# Nanobody design against a YlbF family regulator

Target, a YlbF family regulator from Eubacterium: MSDTPMELARDIVNLIMESESYQRYKSALEQIISTPEQLEKLKEVISLQNEFGKKRLRGEDDFFLERHVSQNYYKLLLDEDMRDFFKYRKELADTFVSVYNTIADESFVKTLGITLS

Starting nanobody, numbered sequentially along the chain: QVQLVESGGGLVQAGGSLRLACIASGRTFSIFAMAWFRQAPGKEREFVAAISLSTGFTVYGESVKGRFTISRDNAKNTVYLQMNRLKPEDTAVYFCAALKNWQYFPGFEEGYDFWGQGTQVTVSS

A model of the two together, with the target as the first chain:
């Protein structure tokens, strides 16, 4: 079977989703979902972070939004389940970054036609 | 790439005051925020206070709010923690930390990139 780069990329994602890192993240998320009040607070913070992130990418300063995001994020972290969620989310994100860096390094080597023997 | 050095710790009687300082050196242009965390023996490290180096916005842990003040001197790459009305439960090793990624500001401990060695604060009853 011939695989395209996108098909192989989806296979990598599927393998990561079977990993221990993903299972910890999934379990932590399920803990949050079981408490609808916590889930709503998490969604609000993520929405505020996304709004602020877009402004930062455009080079726009919004000190009031920074304050608002920061205060709500801090309140979220007062809860132990929420701290665990963000911890495992970061561990998973670090795994994705590691995979990306491996792909980029291998692609650069193959593009230059350099074979390491 | 960034070194953090704390100073100002020591022994003080309950009700007293101490001022901690944290001097950052190296590639400090990438730092979004600086913070203080503390760890008492046998306990998990806890958030104390943080300050955004871009805006000066501050956030405090609930147990220290109203008693502690975090401040900055950007010209000296230094952050201070003024601790007033100290209690025995404030006894801990205090760590300075620096944060590159704004998304983890203020209190997500695992997001902090650089850490000092810590300075001991002991409050006697």

All structures and changes in binding here are predicted, not measured.

## The loops around target Glu66

Q: Suppose F32Y and P106L are present. Is the nanobody predicted to become a poorer binder?

A: Yes, a poorer one. In the starting baseline, binder Phe32 in CDR1 rests on target Glu66, and Pro106 in CDR3 on target Ser70 and Tyr74. The mutant docks differently: Tyr32 hydrogen-bonds to target Arg56, while Leu106 touches Glu66 and bonds to it through the backbone. Losing proline's rigidity may reshape the loop, though either mutation could be responsible.

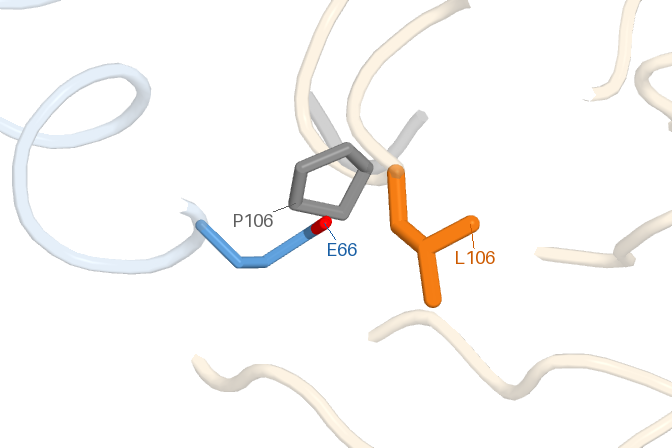
P106L near target Glu66, with the old binder laid onto the new pose, the old side chain gray, the new one orange and target residues blue. Each close-up shows one of several predicted models, with close polar atoms joined by dashes; the text goes by what most predictions agree on, which may be fewer bonds.

Q: Do T55N and F57Y reduce predicted affinity?

A: Yes, sharply. In CDR2, Thr55 touches target Phe63 and hydrogen-bonds to Glu66, while binder Phe57 lies against target Arg67, Ser70 and Gln71. Both replacements are more polar, which may suit this packing less well, but no reliable complex emerges to show how.

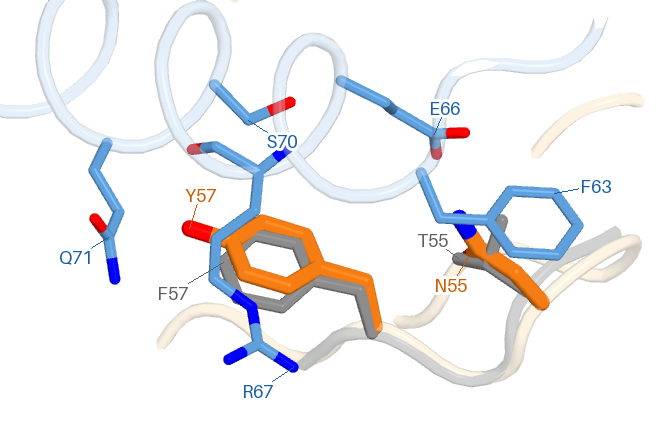
T55N and F57Y on the baseline pose, with target Phe63, Glu66, Arg67, Ser70 and Gln71.

Q: Is the T55S, P106W version predicted to bind better than the baseline?

A: No, far worse, with no dependable pose. Serine keeps Thr55's hydroxyl but drops a methyl that may help it pack on target Phe63. Tryptophan puts a bulky ring where compact Pro106 meets target Ser70 and Tyr74.

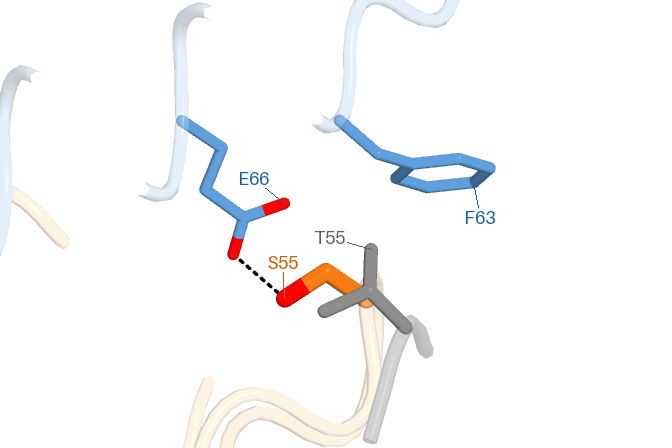
T55S beside target Phe63 and Glu66.

## CDR3 and CDR2 along the helical surface

Q: Suppose we introduce Y104D and F105Y. Is the binder expected to weaken?

A: Yes, greatly, and its placement becomes uncertain. Binder Tyr104 leans on target Lys90, and Phe105 on target Ser70. Aspartate could in principle pair with the lysine, but it gives up the ring's broad surface, while Tyr105 adds a hydroxyl that needs accommodating.

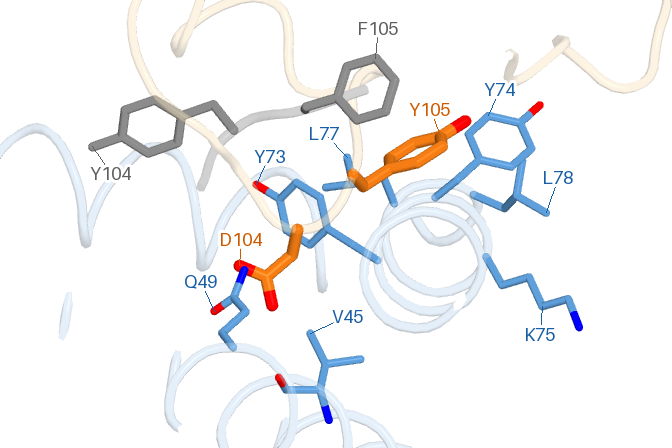
Y104D and F105Y on the baseline pose, with target residues including Gln49, Tyr73, Tyr74 and Leu77.

Q: Do S54Y and F57E lower the modelled affinity?

A: Yes, by a wide margin, leaving no credible pose. Binder Ser54 only grazes target Glu66, and tyrosine may be too large there. Glu57 trades a hydrophobic ring for a negative charge, potentially attractive to target Arg67 but also close to Glu66.

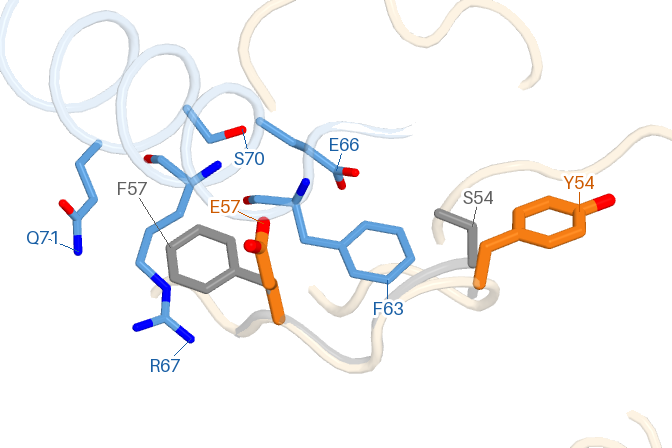
S54Y and F57E on the baseline pose, with target Phe63, Glu66, Arg67, Ser70 and Gln71.

Q: Is the T55H, F108L design a better predicted binder than the baseline?

A: Yes, it is better, and becomes the new baseline. His55 keeps threonine's contact with target Phe63 but hydrogen-bonds to Asp61, in a target loop, while binder Ser54 picks up a bond to Glu66. In CDR3, Phe108 touches target Tyr73, Leu77, Phe86, Lys87 and Lys90, whereas Leu108 keeps the hydrophobic residues and leaves the lysines. Histidine's longer reach and leucine's fit to that greasy patch are both plausible reasons, and this design cannot separate them.

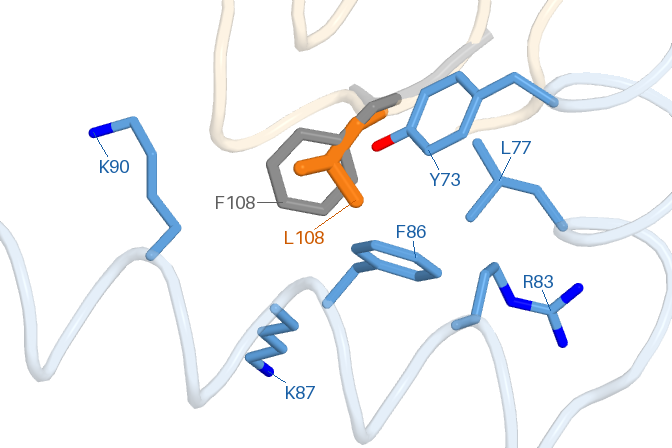
F108L among target Tyr73, Leu77, Arg83, Phe86, Lys87 and Lys90.

Q: Suppose S52R and F105Y are added. Does predicted binding suffer?

A: Yes, severely, and no trustworthy pose remains. Binder Ser52 in CDR2 hydrogen-bonds to target Glu66. Arginine offers a complementary charge but may be too long for that spacing. F105Y, beside target Ser70, has now appeared in two much weaker designs, though never alone.

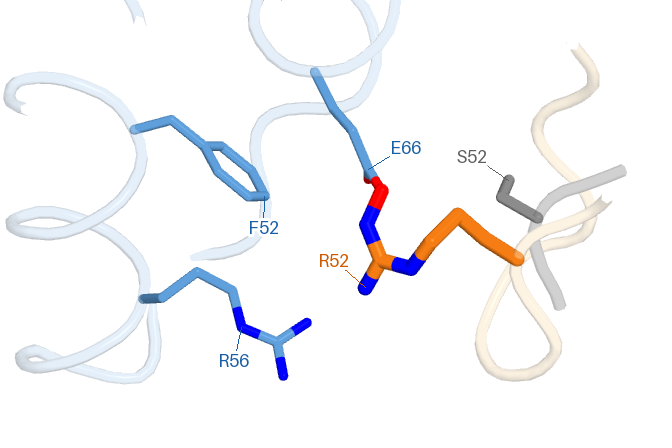
S52R with target Phe52, Arg56 and Glu66.

## The target's aromatic patches

Q: Do F32T and L108I reduce the computed affinity?

A: Yes, steeply, with no convincing complex. Binder Phe32 now lies against target Arg56 and Glu66, a span threonine probably cannot cover. Isoleucine is as greasy as Leu108 but branches nearer the backbone, which could alter the fit against target Tyr73, Leu77 and Phe86.

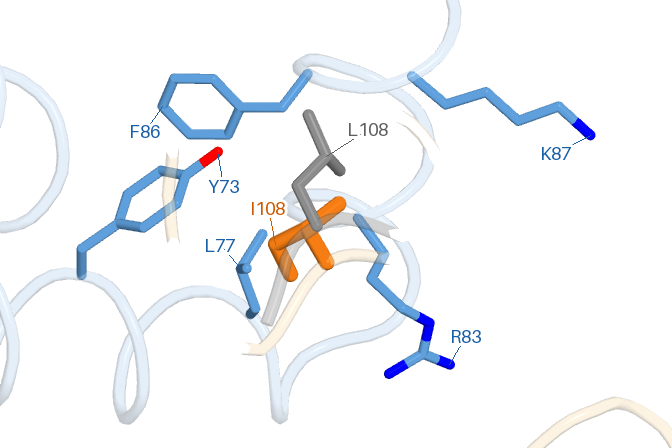
L108I on the baseline pose, with target Tyr73, Leu77, Arg83, Phe86 and Lys87.

Q: Is the V59A, W102A version expected to outperform the baseline?

A: No, it does far worse and finds no reliable placement. Val59 in CDR2 touches target Tyr74, and Trp102 in CDR3 covers target Gln49, Phe52, Gly53 and Arg56. Alanine shrinks both, probably leaving hydrophobic surface unmatched.

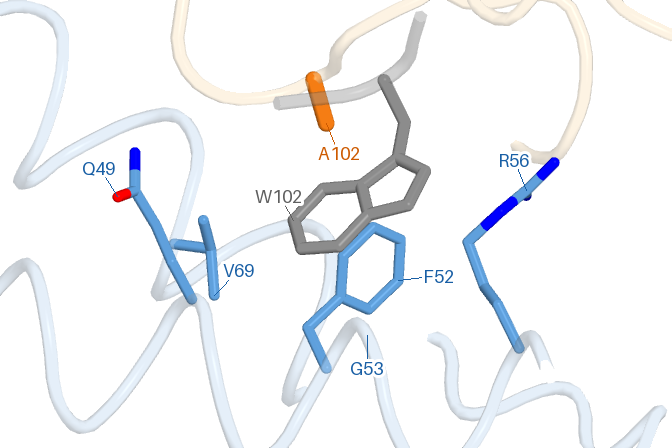
W102A with target Gln49, Phe52, Gly53, Arg56 and Val69.

Q: Suppose the binder carries W102Q and L108F. Is it predicted to be poorer?

A: Yes, much poorer, with its pose unresolved. Glutamine lacks the flat ring that Trp102 lays over target Gly53 and Phe52. Phe108, facing target Tyr73, Leu77 and Phe86, is compatible with docking in the starting design, so suspicion leans toward the lost tryptophan without being settled.

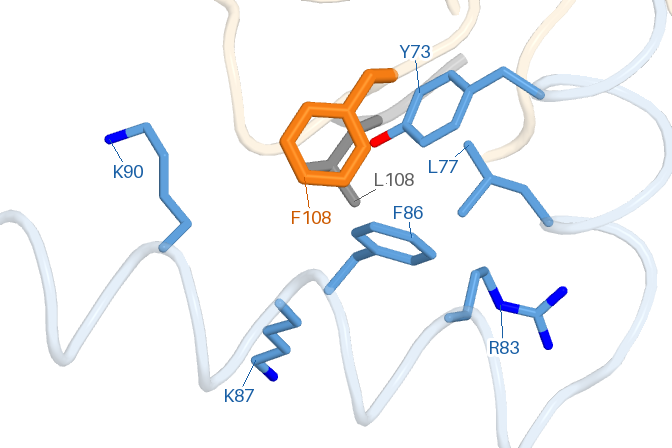
L108F on the baseline pose, with target residues including Tyr73, Leu77 and Phe86.

## The Asp61 to Arg67 stretch and the CDR3 contacts

Q: Do H55K and L108F cut the predicted affinity?

A: Yes, heavily, and no firm pose appears. Lysine could complement target Asp61, but its flexible chain may not reproduce His55's hydrogen bond there and its packing on Phe63. Restoring Phe108 at the hydrophobic patch may also contribute.

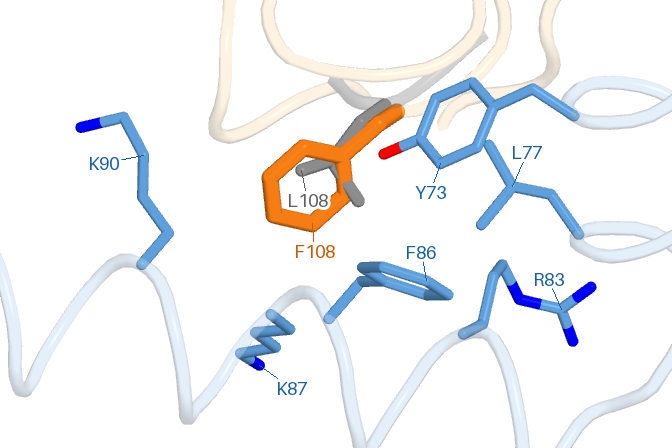
L108F on the baseline pose, facing target Tyr73, Leu77, Arg83, Phe86, Lys87 and Lys90.

Q: Is the S54A, F57I version a better binder in the prediction?

A: Yes, it is better, and takes over as the baseline. Ala54 gives up serine's hydrogen bond to target Glu66 and makes no lasting contact. Where binder Phe57 lies on target Arg67, Ser70 and Gln71, Ile57 shifts to Phe63, Glu66 and Arg67. Binder His55 also gains packing against target Asp61. The smaller hydrophobic side chain may let CDR2 settle more snugly, although the credit belongs to the pair.

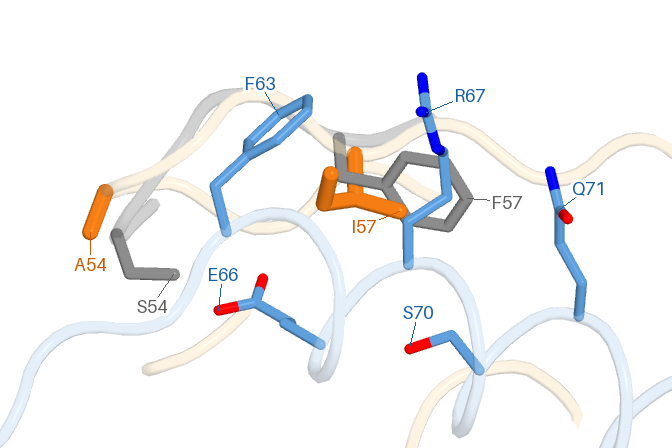
S54A and F57I with target Phe63, Glu66, Arg67, Ser70 and Gln71.

Q: Suppose I57P and Y104W are introduced. Does modelled binding get worse?

A: Yes, far worse, with no dependable docking. Proline constrains the backbone and removes its amide hydrogen, which could disturb the fit Ile57 has against target Phe63, Glu66 and Arg67. Tryptophan is aromatic like Tyr104 but needs more room beside target Lys90.

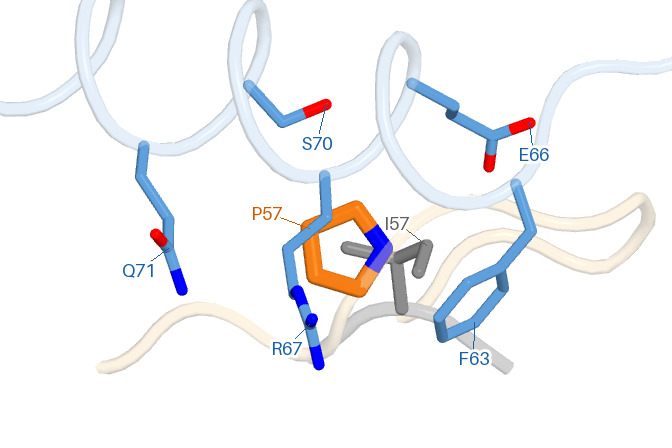
I57P on the baseline pose, with target Phe63, Glu66, Arg67, Ser70 and Gln71.

Q: Do F105I and G107L reduce the expected affinity?

A: Yes, greatly, leaving the pose undetermined. Isoleucine removes the ring that binder Phe105 rests on target Ser70. Binder Gly107 only brushes target Leu77, but it may allow a CDR3 bend that leucine cannot adopt. These light contacts alone do not explain so large a loss.

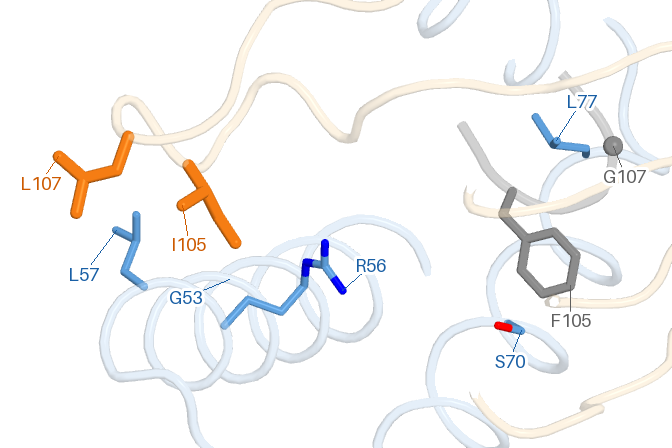
F105I and G107L on the baseline pose, with target Gly53, Arg56, Leu57, Ser70 and Leu77.

Q: Is the H55S, L108F version predicted to beat the baseline?

A: No, it is far poorer and has no credible pose. Binder His55 now hydrogen-bonds to target Asp61 and Glu66 and packs on them and Phe63. Serine is probably too short to bridge these residues. Leu108 also reverts to the bulkier phenylalanine, so the blame cannot be divided.

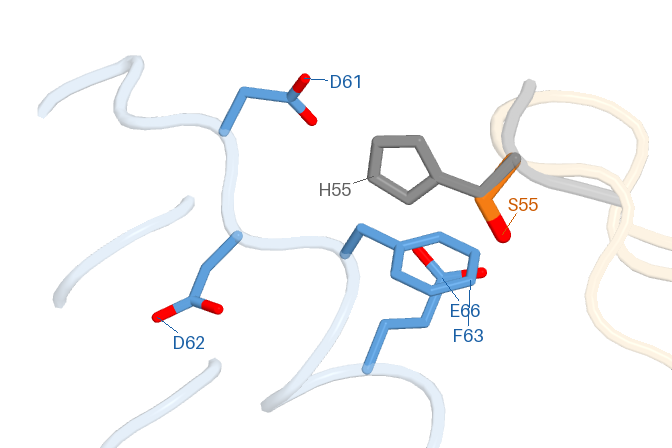
H55S on the baseline pose, with target Asp61, Asp62, Phe63 and Glu66.

## What this target wants

The best design carries S54A, T55H, F57I and F108L. It is predicted to bind far better than the starting nanobody, with moderate confidence in the modelled interface.

Final sequence: QVQLVESGGGLVQAGGSLRLACIASGRTFSIFAMAWFRQAPGKEREFVAAISLAHGITVYGESVKGRFTISRDNAKNTVYLQMNRLKPEDTAVYFCAALKNWQYFPGLEEGYDFWGQGTQVTVSS

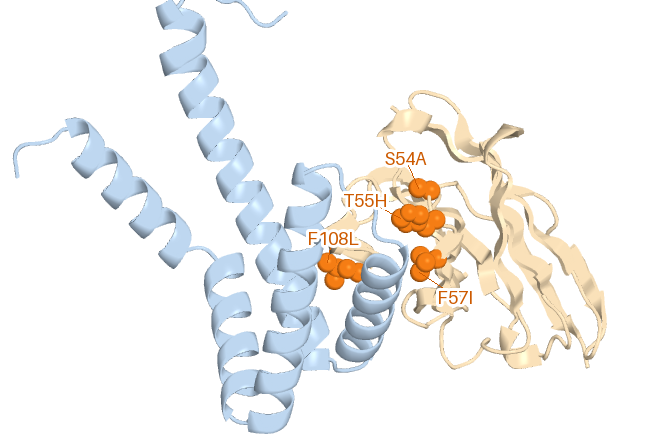
The final complex, with the target pale blue, the binder pale orange and the mutated side chains as orange spheres.

In CDR2, the predictions favor a small hydrogen-bonding Ser52 facing target Glu66, a small residue at 54, His55 bridging target Asp61 and Glu66, and a compact hydrophobic Ile57 against target Phe63 and Arg67. In CDR3, they favor Leu108 on the target's Tyr73, Leu77 and Phe86 patch and the broad ring of Trp102 over target Phe52 and Gly53.

The best design also retains binder Phe32 against target Arg56 and Glu66, Tyr104 against target Lys90, and Phe105 and Pro106 against target Ser70. Binder Phe47, Val59 and Pro106 all pack on target Tyr74.

The predictions discourage stripping the rings from binder positions 32, 102, 104 and 105, adding bulk at 52, 54, 106 or 107, and placing charged residues in CDR2 simply because an opposite charge is nearby. Every design changes two residues at once, so these preferences are inferred from pairs.